# Reshaping a minibinder against ribosome-binding factor A

The starting design is a helical minibinder of 77 residues that finds no dependable position on its target, ribosome-binding factor A from Desulfobotulus. All structures and binding changes here are computed, not measured in a lab.

Target sequence: MKGSPRSDRIRGRIREVIASHLTRNIQDPRLHLVTVTGVELSRDMRIATVFFTTASGPDAQADALKGFESAKGFLKRNAAKDLGLRYMPDLRFRHDDSFDYGARMEKMLKEVLTDDQREDDHGESDDAPEPS

Starting design: DLKEEYFDLREIRSILTFFQEDTRKEIEEYFEKGDKEGLKFAVKADKALAKLKKFIEKEIREIIKEIKKEKKRKKKQ

This is the structural model for those sequences.
Amino acid sequence: MKGSPRSDRIRGRIREVIASHLTRNIQDPRLHLVTVTGVELSRDMRIATVFFTTASGPDAQADALKGFESAKGFLKRNAAKDLGLRYMPDLRFRHDDSFDYGARMEKMLKEVLTDDQREDDHGESDDAPEPS
Amino acid sequence: DLKEEYFDLREIRSILTFFQEDTRKEIEEYFEKGDKEGLKFAVKADKALAKLKKFIEKEIREIIKEIKKEKKRKKKQ
């Protein structure tokens, strides 16, 4: 199932407007290092799920959620105004877990390096004759 | 303008975050293919992006302090 062109445009505009207000109009310190990474709309367009990342650490995620919940009414009202909507979808906020990647990278590296243990036997000391 | 500098720094941080997303797609592809050298390079790239993001985060925190100081001076004068 593909999103309609209209739904895709509305989703993108919501993302832009939410991101703009987070940067320009909200001074909650819990939200200064938040990046909006995407928005998904429910099919009936009653719910918009805003995905975000933060600085590292679980405390930053929890703090960002609290900041978003505190700002939710403001964001909903001002996004509706900016988009010219008679009513705005209800906003939900979820952390984008795709950015919690460090442990996976270390696992991949460890696996590859372990397989590569026999490659360092190329002693080049086949005694290149010394010019003397 | 301090506020414009703040907006620029947040934009840069967002761009770096999306570069990491692309780099992580490459990491997955190199791992699947068994491309050891590509994997090592892409992981180094991800780590470099993370370092730059932390530098930008520090700059954002500093500019917020500067904006608060400027608001205080304007209110007093």
């Amino acid at each position: 199932m593909k999103g309609s062109p209209r739904s895709d445009r509305i989703r993108g505009r919501i993302r832009e407007v939410i991101a703009s207000h987070l940067t320009r109009n909200i001074q909650d310190p819990r939200l200064h290092l938040v990046t909006v990474t995407g928005v998904e709309l429910s099919r009936d367009m009653r719910i918009a799920t805003v995905f975000f990342t933060t600085a590292s650490g679980p405390d930053a995620q929890a703090d960002a959620l609290k900041g978003f919940e505190s700002a939710k009414g403001f964001l909903k009202r001002n996004a509706a105004k900016d988009l010219g909507l008679r009513y705005m979808p209800d906003l939900r906020f979820r952390h984008d877990d795709s950015f919690d990647y460090g442990a996976r990278m270390e696992k991949m590296l460890k696996e590859v390096l372990t397989d590569d243990q026999r490659e360092d036997d190329h002693g080049e000391s086949d005694d290149a004759p010394e010019p003397s | 303008d301090l506020k414009e500098e703040y907006f620029d720094l947040r934009e840069i941080r967002s761009i770096l975050t999306f570069f990491q997303e692309d780099t992580r797609k490459e990491i997955e592809e190199y791992f699947e293919k068994g491309d050891k050298e590509g994997l090592k390079f892409a992981v180094k790239a991800d780590k470099a992006l993370a370092k730059l993001k932390k530098f930008i985060e520090k700059e954002i925190r500093e500019i917020i302090k500067e904006i608060k100081k400027e608001k205080k001076r304007k209110k007093k004068q």

Each mutant is built on the best design so far, and its swaps carry forward only if predicted binding improves. Residues belong to the binder unless marked as the target's.

## F7L and E57H

Is F to L at position 7, with E to H at position 57, an upgrade or a downgrade for binding?

Prediction: A downgrade. The swaps sit in the first and second helices, respectively. Neither design is placed reliably, so contacts cannot explain the result.

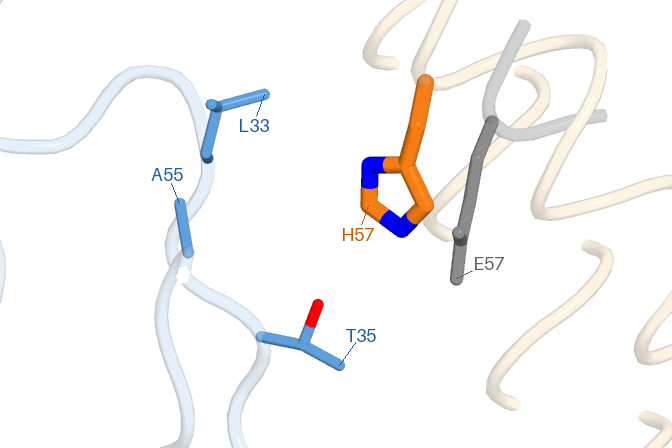
E to H at position 57 near target L33, T35 and A55, with the old side chain gray, the new one orange and target residues blue. Only one of the repeated predictions is pictured each time, with dashes for its possible hydrogen bonds; the text follows the consensus of the predictions, so the two can differ.

## F7I and K53I

F to I at position 7 and K to I at position 53: good idea or bad idea?

Prediction: Good idea; expected affinity rises, and both are kept. The binder now settles into place, with I7 against target T23 and R24. I53, in the second helix, makes no lasting target contact. Branched isoleucine may fit position 7 better than a ring, though either swap could be responsible.

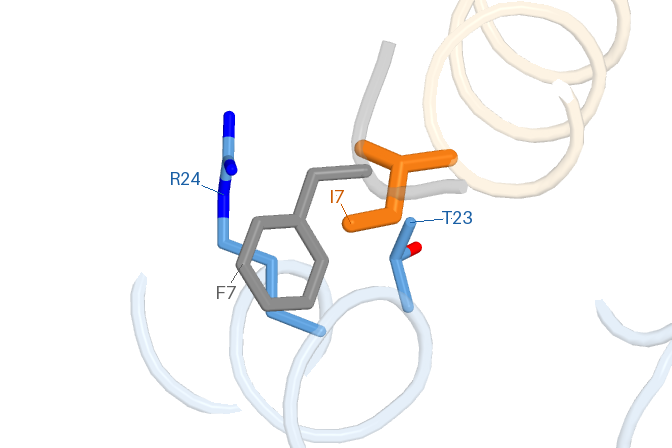
F to I at position 7, with target T23 and R24.

## E21K

Following E to K at position 21, how does the mutant compare with the best design so far?

Prediction: It binds better, and K21 stays. This first-helix position still rests against target F99 and gains a salt bridge to target D96. A positive charge probably suits that acidic neighbor better than a negative one.

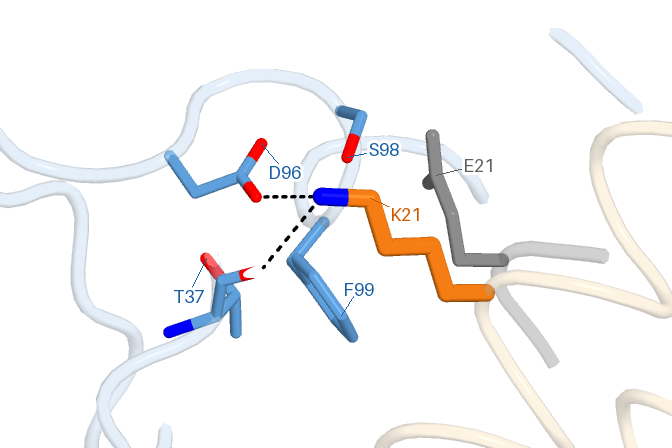
E to K at position 21, with target T37, D96, S98 and F99.

## L39E

Is L to E at position 39 an upgrade or a downgrade?

Prediction: A downgrade. In the second helix, L39 leans on target V112, whereas E39 meets target M108. Both partners are nonpolar and probably offer a charged group little compensation for shedding water.

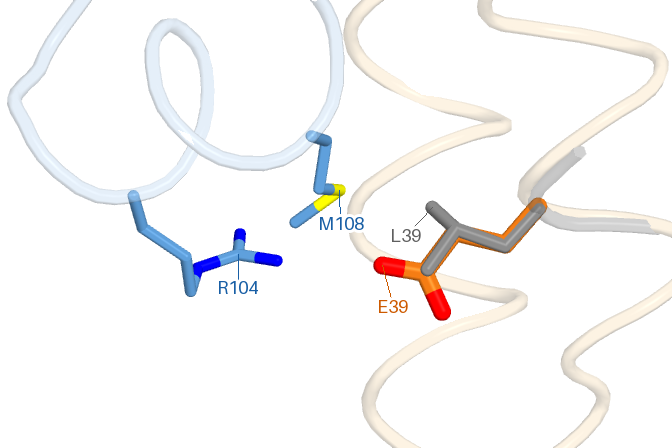
L to E at position 39 near target R104 and M108, with the old binder overlaid on the new pose.

## Y6L and K36W

Y to L at position 6 and K to W at position 36: good idea or bad?

Prediction: Bad idea; modelled binding drops. First-helix Y6 packs against and hydrogen-bonds to target H32. Leucine does neither, and R10 loses its bond to the target V34 backbone. Second-helix position 36 has no steady contact either way, making the lost tyrosine the likelier cause.

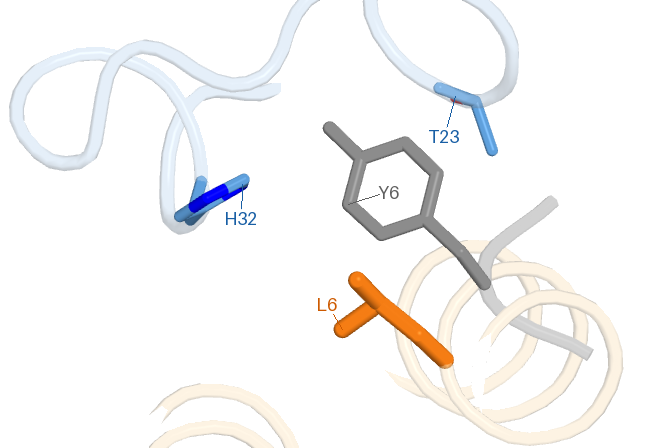
Y to L at position 6, with target T23 and H32.

## R10M and R24K

After R to M at position 10 and R to K at position 24, how does binding compare?

Prediction: It is weaker. In the first helix, R10 hydrogen-bonds to the backbone of target loop residues L31, H32 and V34. Methionine touches target T23 and L33 but cannot donate those bonds, a likely cost. K24 keeps the contact with target Y101 and adds target F99.

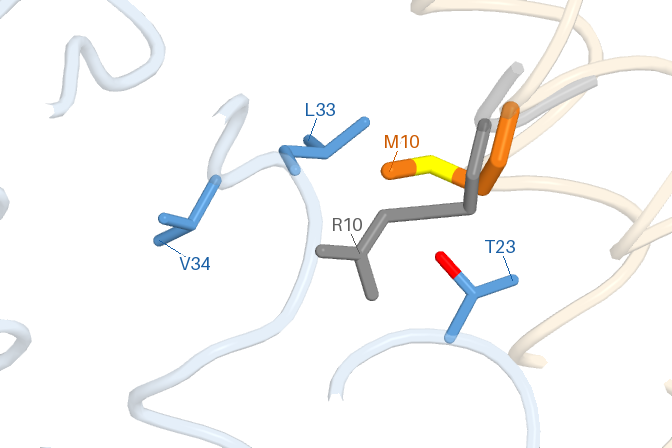
R to M at position 10 near target T23, L33 and V34, with the old binder overlaid on the new pose.

## T17Y and I27W

Is T to Y at position 17, with I to W at position 27, an upgrade or a downgrade?

Prediction: A downgrade. Y17 keeps target F99, reaches target T53 and bonds to the target T54 backbone. W27 keeps target M105 but loses target Y101. These first-helix rings may be too bulky, though the contacts give no clear explanation.

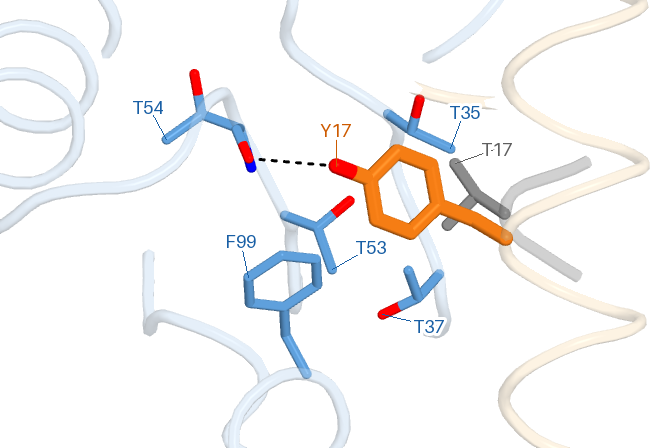
T to Y at position 17, with target T53, T54 and F99.

## Y6N and I64L

Y to N at position 6 and I to L at position 64: good idea or bad?

Prediction: Bad idea; expected affinity falls. Second-helix position 64 still touches target H32, but the short asparagine does not. Bonds from K3 and R10 to the target backbone are also lost, and a new one from R10 to target T23 apparently fails to compensate.

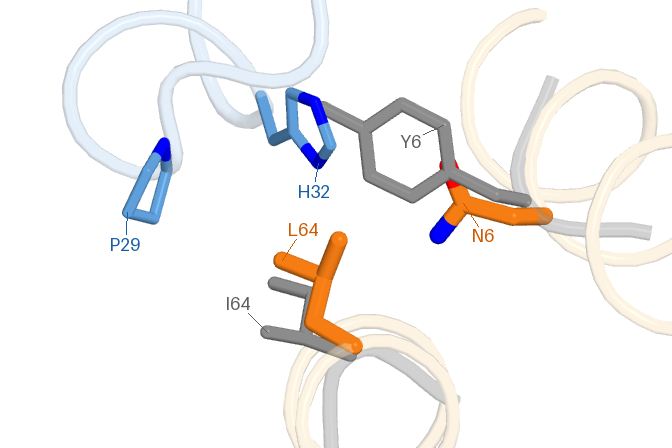
The swaps to N6 and L64 near target P29 and H32, with the old binder overlaid on the new pose.

## Y6Q

Following Y to Q at position 6, how does the mutant compare?

Prediction: It binds worse. Glutamine bonds to the target T23 backbone instead of holding target H32, and R10 loses its bond to target V34. This lone swap suggests that hydrogen bonding alone cannot replace tyrosine's ring and reach.

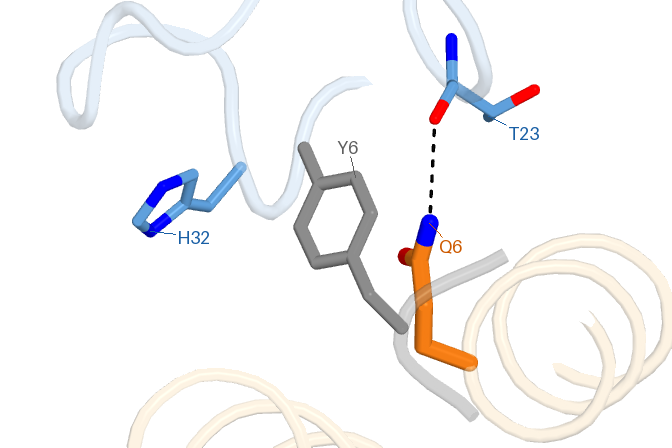
Y to Q at position 6, with target T23 and H32.

## F18L and R24Y

Is F to L at position 18, with R to Y at position 24, an upgrade or a downgrade?

Prediction: An upgrade, and both first-helix swaps carry forward. Position 18 stays against target T37, while position 24 shifts from target Y101 to target F99. Pairing aromatic rings may help, although neither swap is tested alone.

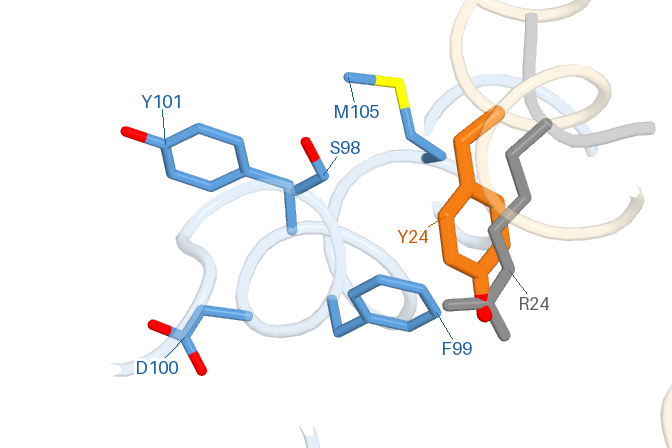
R to Y at position 24, with target S98, F99, Y101 and M105.

## E11D and R13L

E to D at position 11 and R to L at position 13: good idea or bad?

Prediction: Good idea; computed affinity rises, and both first-helix swaps stay. Position 11 gives up a salt bridge to target R24. Position 13 loses hydrogen bonds to target L33 and T35 but still packs against the former. Leucine may suit that nonpolar neighbor, yet the lost bonds leave the gain largely unexplained.

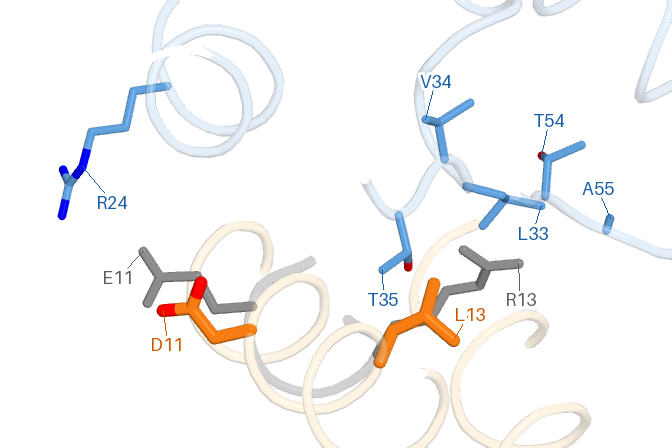
The swaps to D11 and L13, with target R24, L33 and T35.

## Q20M and I27V

After Q to M at position 20 and I to V at position 27, how does binding compare?

Prediction: It is comparable, so neither is kept. In the first helix, Q20 only grazes target F99, while M20 lies against target Y101. The smaller V27 retains target M105 but loses target M108. Gain and loss may cancel.

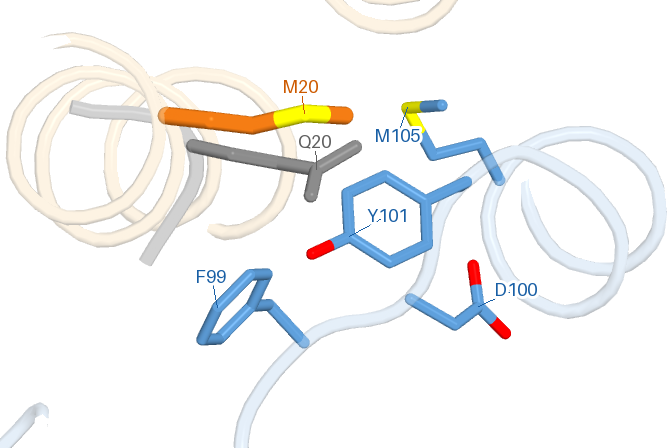
Q to M at position 20, with target F99, Y101 and M105.

## D46Y

Is D to Y at position 46 an upgrade or a downgrade?

Prediction: A downgrade. Second-helix D46 just brushes target M105, whereas tyrosine presses against target Y101 and M105. However, K21 loses its salt bridge and Y24 leaves target S98 and F99, so the added bulk seems to displace more useful contacts.

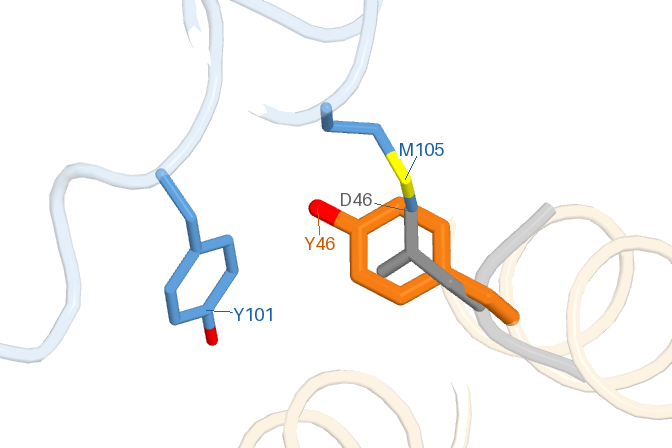
D to Y at position 46, with target Y101 and M105.

## S14Y and E57W

S to Y at position 14 and E to W at position 57: good idea or bad?

Prediction: Bad idea; modelled binding weakens. First-helix S14 hardly reaches target T35, while Y14 engages target R15, A19 and V36. W57 spreads beyond target L33 and A55 onto their neighbors. Meanwhile K3, Y6 and R10 lose hydrogen bonds, which may outweigh the extra packing.

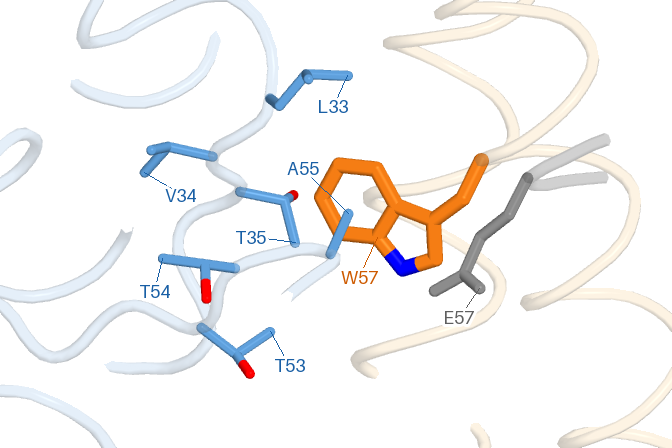
E to W at position 57, with target L33, V34, T35, T54 and A55.

## R10F and I27Y

Following R to F at position 10 and I to Y at position 27, how does the mutant compare?

Prediction: It binds far worse and can no longer be placed reliably. Phenylalanine cannot supply arginine's bonds to the target loop, and tyrosine may fit poorly where I27 meets target M105 and M108. Either could contribute.

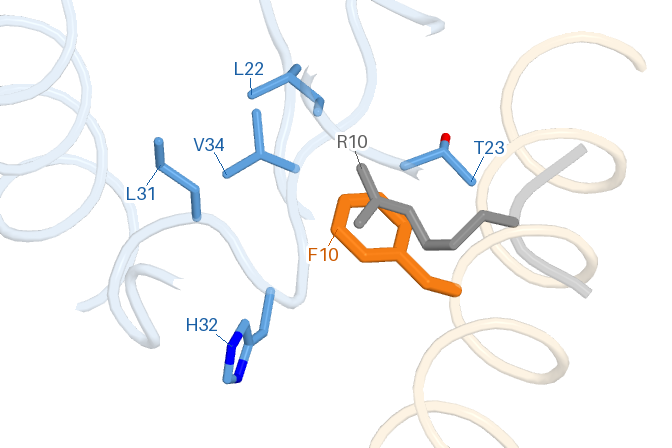
R to F at position 10, with target T23, L31, H32 and V34.

## L18Q and E57M

Is L to Q at position 18, with E to M at position 57, an upgrade or a downgrade?

Prediction: A downgrade. Position 18 trades packing against target T37 for a hydrogen bond to target R15, while M57 retains target L33 and A55. L13 and L39 also lose their contacts, so reduced nonpolar packing is a plausible cause.

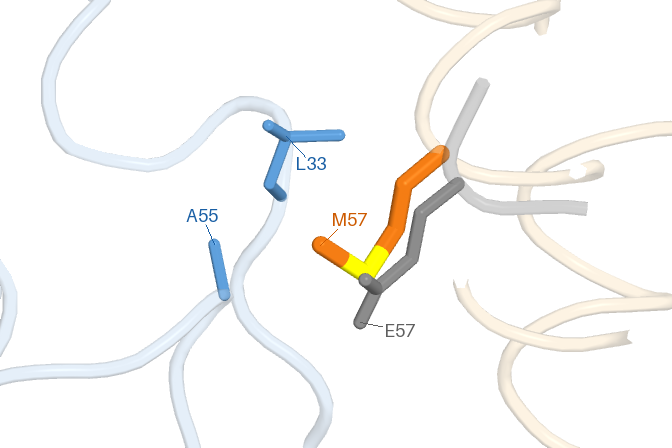
E to M at position 57, with target L33 and A55.

## K40Y and K71Q

K to Y at position 40 and K to Q at position 71: good idea or bad?

Prediction: Neither, really. Expected binding holds steady, and these second-helix swaps are dropped. Position 40 exchanges target D116 for glancing contact with target L113 and Q117, and position 71 loses a faint touch on target Q27. Neither lysine appears essential.

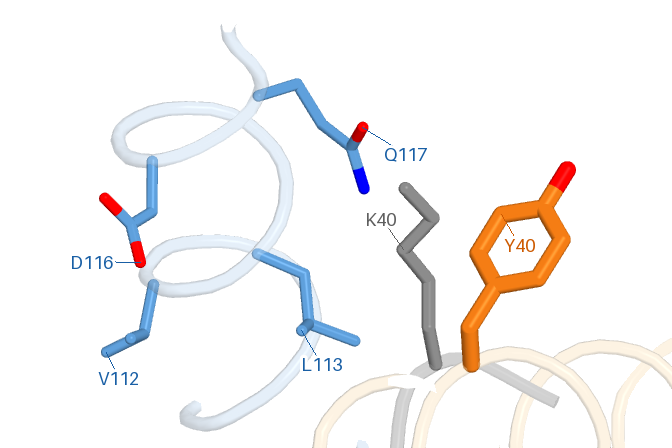
K to Y at position 40, with target L113, D116 and Q117.

## K21Y and E57Q

After K to Y at position 21 and E to Q at position 57, how does binding compare?

Prediction: It is far weaker. Y21 lies against target D96, S98 and F99 but cannot form a salt bridge. Q57 keeps target L33 and loses target A55, and K3 loses its backbone bond. Given lysine's earlier benefit at position 21, the missing charge is the main suspect.

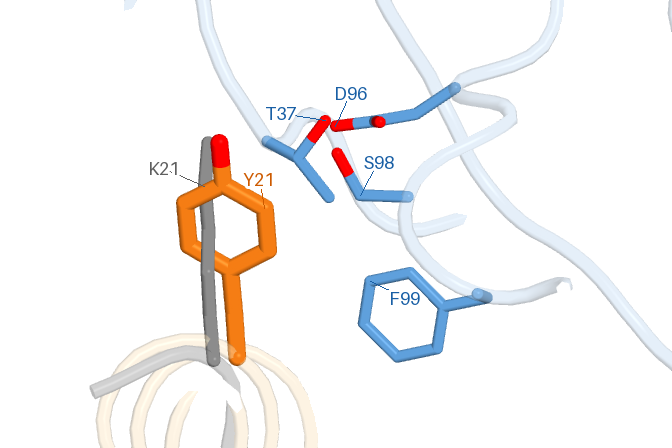
K to Y at position 21, with target D96, S98 and F99.

## What does this target want from a binder?

The best design overall carries I7, D11, L13, L18, K21, Y24 and I53. It is predicted to bind far better than the start, with a confidently modelled interface.

Final design: DLKEEYIDLRDILSILTLFQKDTYKEIEEYFEKGDKEGLKFAVKADKALAKLIKFIEKEIREIIKEIKKEKKRKKKQ

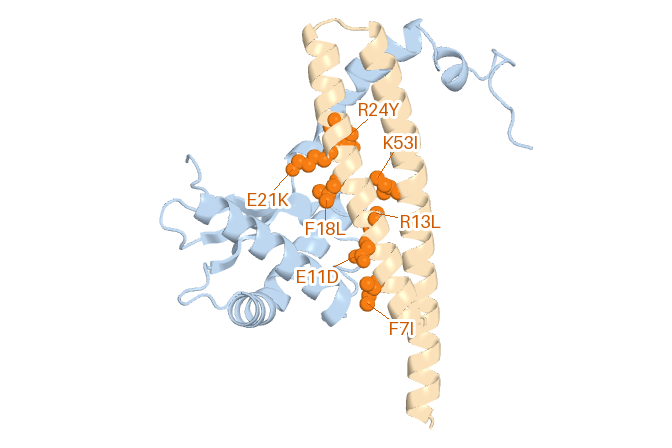
The final complex, with the target pale blue, the binder pale orange and side chains that differ from the start as orange spheres.

The predictions favor a first helix with well-placed polar anchors: tyrosine at position 6 against target H32, arginine at 10 donating hydrogen bonds to the surrounding loop backbone, and lysine at 21 opposite target D96. Single swaps support Y6 and K21, while the case for R10 rests on paired swaps.

They also favor modest nonpolar side chains around those anchors: I7 against target T23 and R24, L13 against target L33, L18 against target T37, and I27 against target M105 and M108. An aromatic Y24 meets target F99, and the second helix adds L39 against target V112. Among these, only position 39 is tested alone.

The predictions discourage removing the anchors, putting a negative charge at position 39, and adding large rings that gain contacts while disturbing established ones. A new contact is best judged by what it costs elsewhere on the interface.